Our target was carbon monoxide dehydrogenase subunit G from Micrococcales, or possibly one domain of it. The site combined a largely hydrophobic helical stretch with neighbouring strands and loops.

Here is the target: MAGHELLLTRDVDAPPEAIWRVLTDLDNAPRNLSQVVSIERIGGDGYGPGTRWRETRTMFGRSEAQEMWVESVDPPRATVVRAQAGGVDYTTTFEVTPRDGGSRITMRFAGAQQAPSVLQRLAWTVLGPIGMRVTRKAMQGDLDDIAAAAESLN

And here is the starting binder, a nanobody: QVQLQESGGGLVQAGDSLRLSCTTSGSTFSLLIVGWFRQAPGEEREFGASIDPLGNTNYADSVKGRFTISRDNAKNTVYLQMNSLKAEDTAVYYCAAVRLPLLVFGVGGPYWGQGTQVTVSS

Folding the sequences together gives this model.
């Protein structure tokens, strides 16, 4: 199957409820997440299944926008967010688990596509790992920002 | 919806230099990881060099030290500077790209150009 999956974790010195508040606070995402430029709500208020927004992010000195929506919530433990870009669906799963003295955030990012041709597989074999490293760094930056914001709520 | 066009190929003598260009359209260039690949007659296409949006580069052992990949974001172009060319560098050179954030295939890539011929005569 063509595609990649990233799994990242971050330990946070805050209770799960503080992390949940940061994760689900779309209106303040530009303040909490350094890579988020703006949030434009498209559907739904608050944060729950079906909430949909356009998120503009800075990537490599340029702003890019994508539509995202909430697939599921299990407060304060987990939420699944979906996005569609270029005709391909991808899924981000956040999980928050208690730990001694704090919490752990786990982020899983995944996508899927049709079976690739031989040339598509060649390009993915060579360029894919580079793309994973760059994407992982950006997502770790998001987790670091979430942690800092949650810790400041204590 | 990334379109790639190679240029700069041609016939040169062993020891010469040649600069290939890969110009992009249809998507934000700053989000692309671009690679150069080559295919000699009767052989499989092989990796040569790559460059990511931050400017980090990678090279195949067969070209390291002789080829340099670079990017010019203002011109939406990736270059391959090929020095000290040898007859064994004769191939069709292709650029390929994937668009970030890339854990998702499909319209985000991979995209291939149509190739440019490089012929190195002795």
């Amino acid at each position: 199957m063509a595609g990649h999956e990233l799994l990242l974790t971050r330990d946070v010195d805050a209770p799960p409820e503080a992390i949940w508040r940061v994760l689900t606070d779309l209106d303040n995402a530009p303040r909490n997440l350094s890579q988020v430029v703006s949030i434009e709500r498209i559907g739904g208020d608050g944060y729950g299944p079906g909430t949909r927004w356009r998120e503009t992010r800075t990537m490599f000195g340029r702003s890019e926008a994508q539509e995202m929506w909430v697939e599921s919530v299990d407060p304060p433990r987990a939420t699944v967010v979906r996005a569609q870009a270029g005709g391909v669906d991808y899924t981000t799963t956040f999980e928050v688990t208690p730990r001694d003295g704090g919490s752990r955030i786990t982020m899983r990012f995944a996508g899927a596509q049709q079976a690739p041709s031989v040339l598509q597989r060649l390009a993915w074999t060579v360029l894919g790992p580079i793309g994973m490293r760059v994407t992982r760094k950006a997502m770790q930056g998001d987790l670091d920002d979430i942690a800092a914001a949650a810790e400041s709520l204590n | 919806q990334v379109q790639l066009q190679e240029s700069g190929g041609g016939l040169v003598q062993a020891g010469d230099s040649l600069r290939l260009s890969c110009t992009t359209s249809g998507s934000t260039f700053s989000l692309l990881i671009v690679g150069w690949f080559r295919q000699a007659p009767g052989e499989e296409r092989e990796f040569g060099a790559s460059i990511d949006p931050l400017g980090n580069t990678n090279y195949a052992d067969s070209v390291k030290g002789r080829f340099t990949i670079s990017r010019d974001n203002a011109k939406n172009t990736v270059y391959l500077q090929m020095n000290s060319l040898k007859a064994e560098d004769t191939a069709v050179y292709y650029c390929a790209a994937v668009r970030l954030p890339l854990l998702v295939f499909g319209v985000g890539g991979p995209y291939w150009g149509q190739g440019t011929q490089v012929t190195v005569s002795s």

Numbering runs sequentially along each chain, without an antibody scheme. The structures and binding effects, however plausible, were all computed rather than measured.

We began with F105M, in CDR3, which appeared to improve predicted binding. Phe105 had rested against the target's Ala2 and Trp124. Methionine kept Trp124 and reached Pro116, Gln120 and Arg121 on the target, perhaps because a flexible chain fitted there more easily than a ring. This variant became the incumbent, the design that further edits built on.

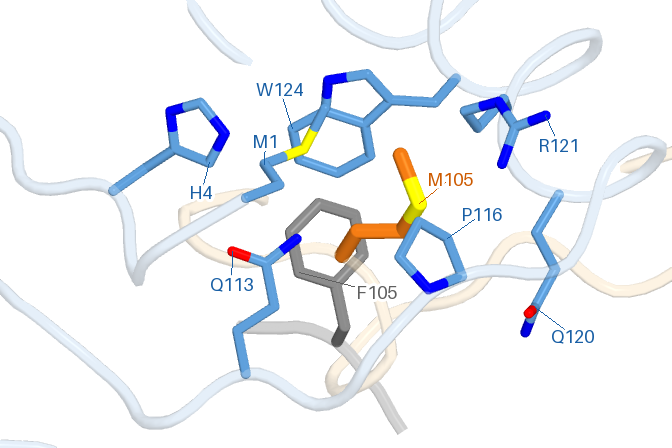
F105M near target Gln120 and Trp124, with the old side chain gray, the new one orange and target residues blue. These views use one predicted model apiece and draw its polar contacts as dashes; the text follows the consensus of the predictions, so the two can differ.

Against the incumbent, G35I, P53L, A96Y and M105L were predicted to make a far poorer binder. No reliable pose emerged, so contacts could not explain why. Gly35 and Ala96 had both grazed the target's Leu127, and larger residues may have lacked room there.

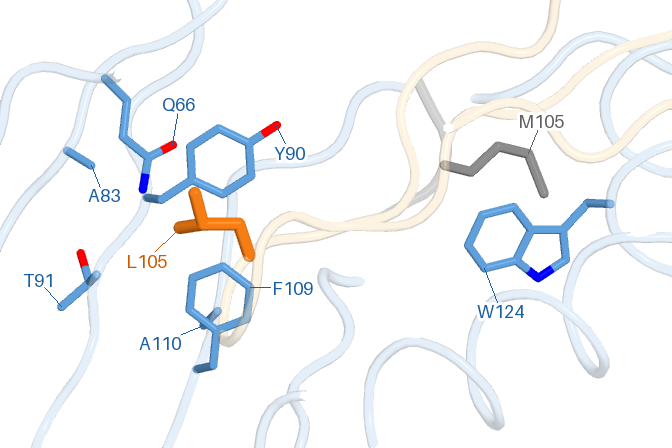
M105L laid onto the earlier pose, near target Tyr90, Phe109 and Trp124.

With L54Y, R99G and V107F, the modelled interaction kept roughly the strength of the incumbent, which stayed. In a shifted pose, CDR2's Tyr54 retained target Phe60 and added Val134 and Lys137. Phe107 lost valine's packing against target Val88, Tyr90 and Ala112, while position 99 had no steady partner either way. Gains and losses may have cancelled.

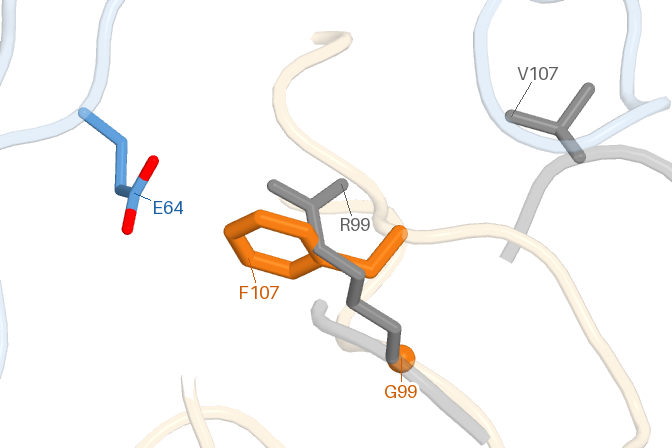
V107F and R99G with target Glu64, the old binder laid onto the new pose.

Now, when it came to D52E, P53D and L100M, predicted binding got worse. Glu52 formed a salt bridge with the target's Arg133, but Asp53 only brushed its Phe60, and Met100 let go of its Met59 and Gly131 as the pose moved. A new charge pair apparently could not repay the lost packing.

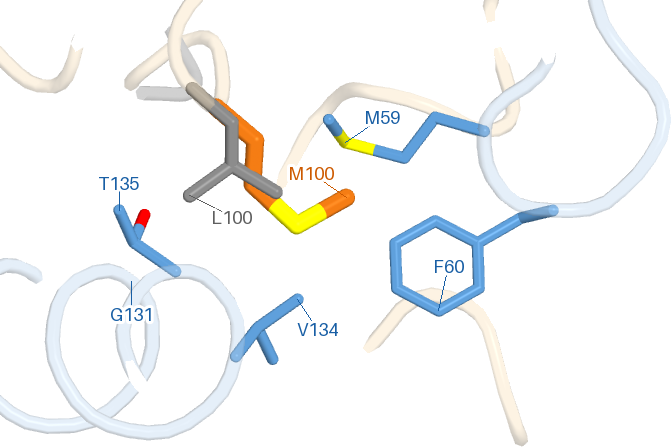
L100M among target Met59, Phe60, Gly131 and Val134.

The next round, S30E, L54Y, V98I and R99G, appeared to strengthen binding in the prediction. The pose shifted, and Tyr54 again spanned the target's Phe60, Val134 and Lys137, as a broad ring can. Glu30 lay against target Arg62, a suitable partner for an acid, Ile98 stayed on target Leu127, and Gly99 held nothing steadily. No single edit could claim the credit, and all four were carried forward.

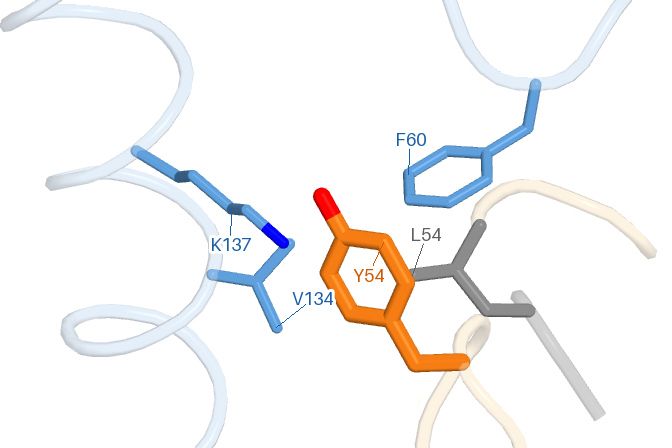
L54Y beside target Phe60, Val134 and Lys137.

Set against that incumbent, I33L, P53A and L103G were predicted to give a far better binder. Leu33 kept the target's Leu127 and Ile130, and Ala53 kept its Phe60. Gly103 surrendered leucine's packing on target Met68, Thr92, Phe109 and Met139, while the binder's Pro101 gained target Met59 and Ala138. Glycine may have let CDR3 settle differently, though it was never tested alone. All three edits joined the incumbent.

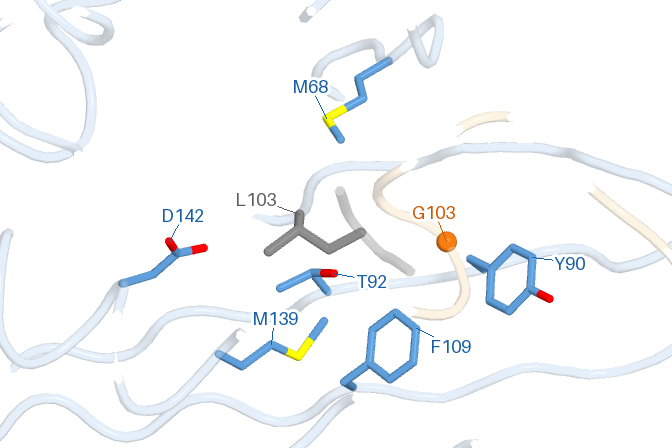
L103G near target Met68, Thr92, Phe109 and Met139.

With S27N, L31I, P101L and L102I, the computed interaction lost much of its strength. In CDR1, position 27 lost a backbone hydrogen bond with target Arg62, and position 31 left the patch around it. Leu101 merely skimmed target Tyr90. Leu102 had nestled among target Tyr90, Phe109, Trp124 and Met132, whereas Ile102 lay over by Arg57, Met59 and Glu64. Isoleucine branches nearer the backbone, so shape may have mattered as much as greasiness.

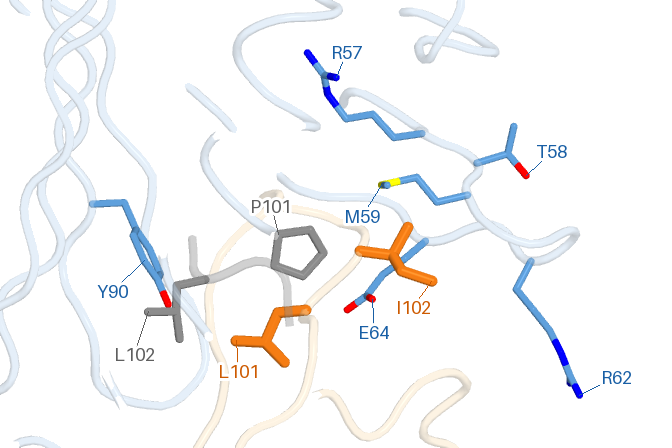
L102I and P101L near target Arg57, Met59 and Tyr90, the old binder laid onto the new pose.

As for S27R, L31M, G106D and G109L, expected binding got far worse. The pose moved, and Leu109 gained a backbone hydrogen bond with target Gly86. However, the bonds from Ser27 to target Arg62 and from Gly106 to target Ala65 disappeared, and Met31 made only glancing contact. The hold on the strands seemed to have loosened.

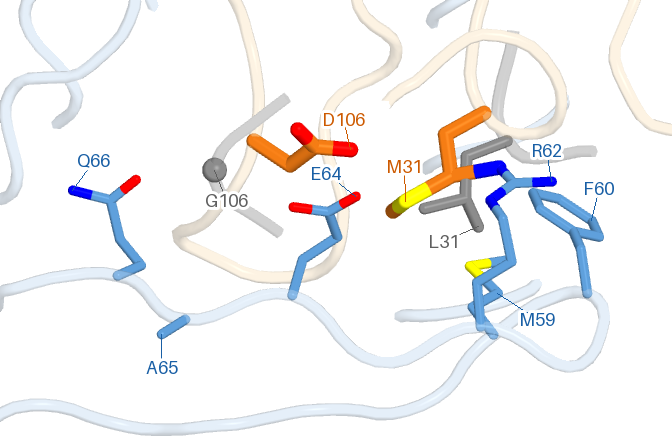
L31M and G106D near target Phe60, Arg62, Glu64 and Ala65.

A53V, L100F and G108A appeared to impair predicted binding severely. Val53 still met target Phe60, and Ala108 touched little. Leu100 had fitted against the target's Gly131 and Val134, but in the altered pose Phe100 only grazed Thr135. A rigid ring may have fitted that helical surface poorly.

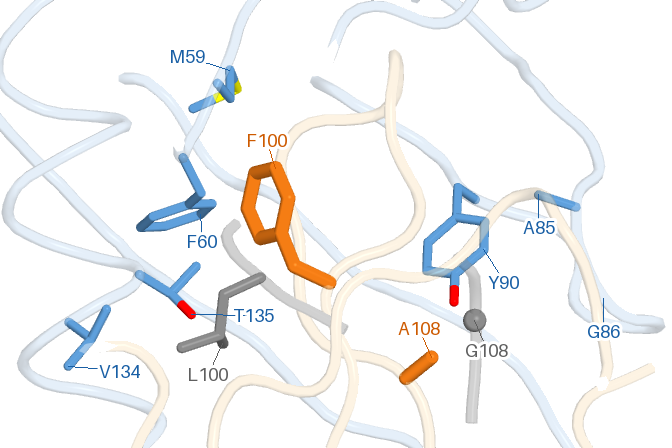
L100F and G108A near target Tyr90, Val134 and Thr135.

Against the incumbent, Y54V, N58Q, L102A and V104G were predicted to leave a poorer binder. Gln58 gained packing on target Ile130, but Val54 fell short of the target's Val134 and Lys137. Ala102 traded leucine's pocket for target Met59, and Gly104 no longer packed against target Arg57 or Met68. Trimming these side chains probably buried less hydrophobic surface.

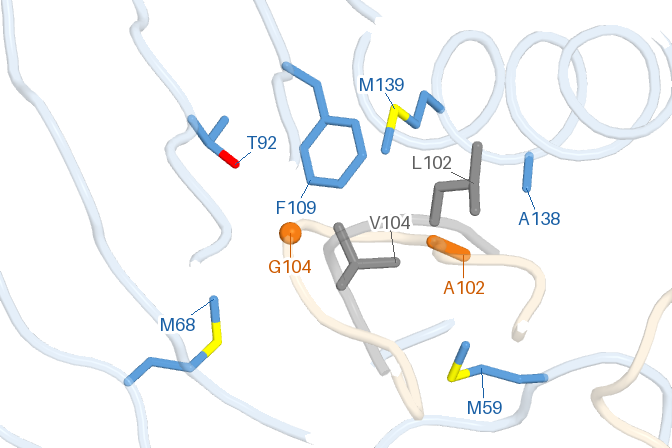
L102A and V104G near target Met59, Met68 and Phe109, the old binder laid onto the new pose.

The modelled interaction of the G106V variant was far weaker than the incumbent's. Valine found the target's Ala85 and Tyr90, but glycine's backbone-to-backbone hydrogen bond with target Ala65 was gone. This lone edit suggested that the pairing needed glycine's small size or backbone freedom.

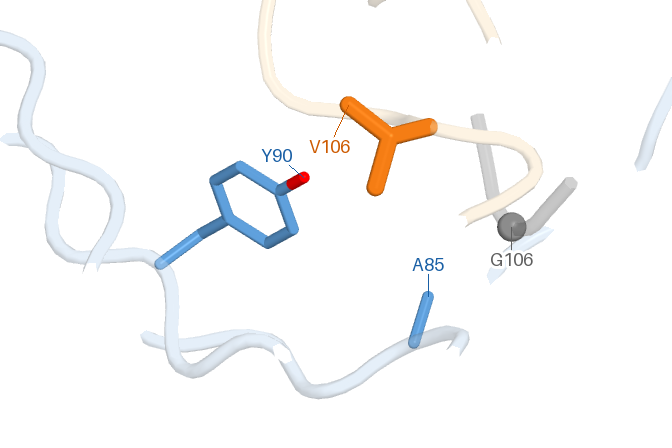
G106V beside target Ala85 and Tyr90, the old binder laid onto the new pose.

When it came to L33F, S50F, D52G and A96G, predicted binding fell sharply, and there was no trustworthy pose to inspect. Leu33 and Ser50 had both faced the target's Leu127 and Ile130, so two rings may have crowded that helix. Glycine also removed the Asp52 side chain, at a position that had met target Val134.

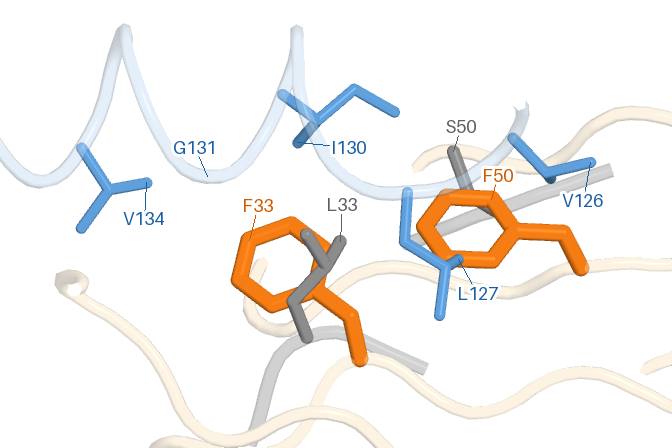
L33F and S50F near target Leu127 and Ile130.

P110F, in CDR3, appeared to weaken computed binding greatly. Phenylalanine kept proline's target partners, Ala123 and Trp124, and added Val88 and Gln113, so the contacts did not account for the result. Perhaps proline's constrained backbone had been shaping the loop.

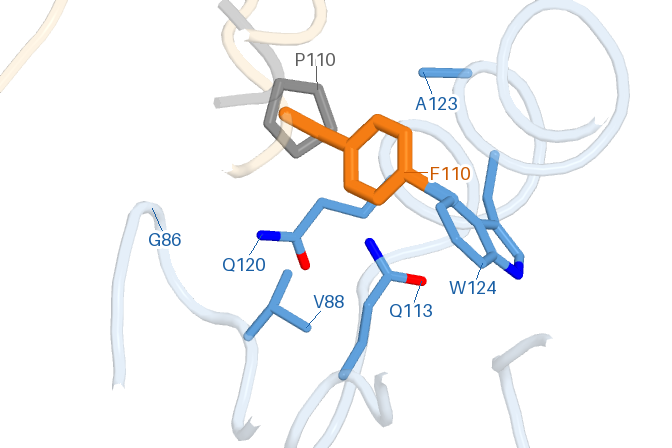
P110F among target Val88, Gln113, Ala123 and Trp124.

Compared with the incumbent, D52V, G106Q and V107K were predicted to yield a much poorer binder. Val52 lost target Val134, and Lys107 only brushed target Glu64, without a salt bridge. Gln106 made a backbone hydrogen bond with target Gln66 in place of the Ala65 pairing, which may have been a poor substitute.

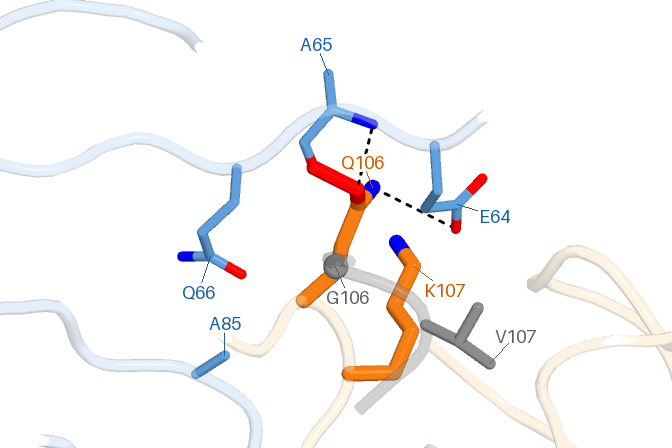
G106Q and V107K beside target Glu64, Ala65 and Gln66.

With E30G, V104Y, M105F and G109K, the predicted interaction lost a great deal of strength. Gly30 gave up the salt bridge to target Arg62, and Tyr104 made only light contacts, though Lys109 met target Gly86. In the incumbent, Met105 had come to lie along the target's Arg57 to Met59, Ser63 and Glu64; Phe105 sat on target Phe109 instead. Both loops had probably lost useful anchors.

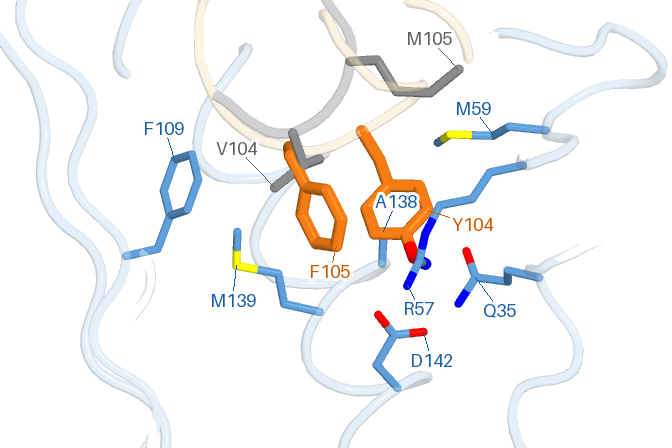
M105F and V104Y near target Arg57, Phe109 and Met139, the old binder laid onto the new pose.

Now, with G106P, expected binding got far worse. The pose shifted, the bond to target Ala65 vanished, and proline only skimmed target Gln66, Ala85 and Tyr90. Proline restricts the backbone and has no amide hydrogen, so, like valine and glutamine, it probably could not reproduce glycine's pairing.

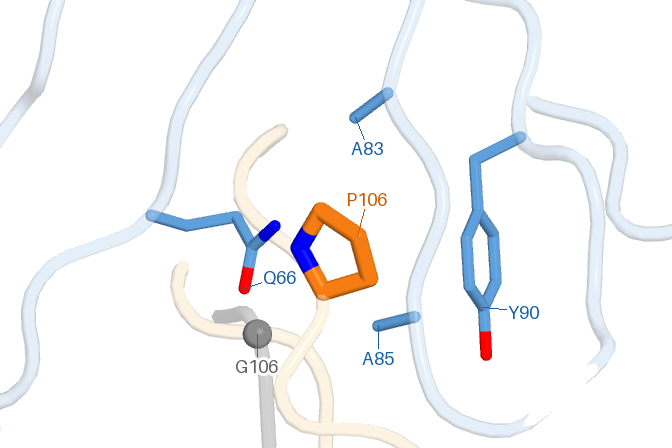
G106P near target Gln66, Ala85 and Tyr90, the old binder laid onto the new pose.

The best design was therefore the incumbent from round six, carrying S30E, I33L, P53A, L54Y, V98I, R99G, L103G and F105M. Its interface was modelled with confidence, and it was predicted to bind far better than the start.

Here is its sequence: QVQLQESGGGLVQAGDSLRLSCTTSGSTFELLLVGWFRQAPGEEREFGASIDAYGNTNYADSVKGRFTISRDNAKNTVYLQMNSLKAEDTAVYYCAAIGLPLGVMGVGGPYWGQGTQVTVSS

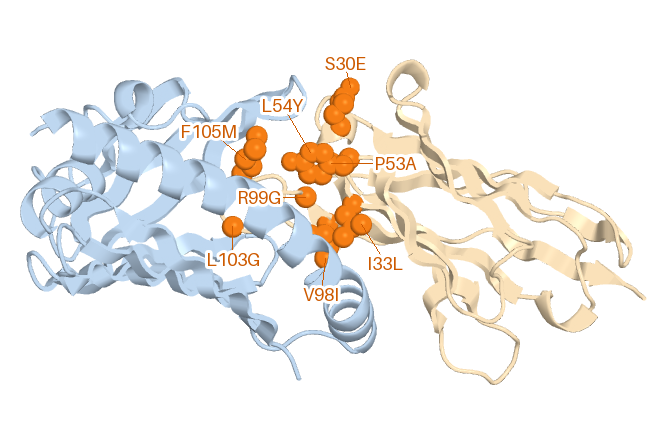
The whole final complex, with the target pale blue, the binder pale orange and side chains that differ from the start as orange spheres.

So what did this target want? Along its strands, the predictions favored a binder with an acidic Glu30 facing target Arg62, nonpolar Leu31 and flexible Met105 around target Met59, and Gly106 pairing with the backbone of target Ala65. Toward its helices, they favored an aromatic Tyr54, aliphatic Leu33, Ile98 and Leu100, a pocket-filling Leu102, and Pro110. The binder's framework residues Phe37, Arg45, Phe47 and Trp112 covered the target from Leu119 to Leu127, though they were never varied.

The evidence was cleanest at binder positions 105, 106 and 110, where edits came singly; the other preferences, including small residues at 53 and 103, rested on grouped edits. The predictions argued against replacing Gly106, putting phenylalanine at 110, crowding the helical face with bulky residues, or trimming the hydrophobic anchors, even when doing so brought new contacts.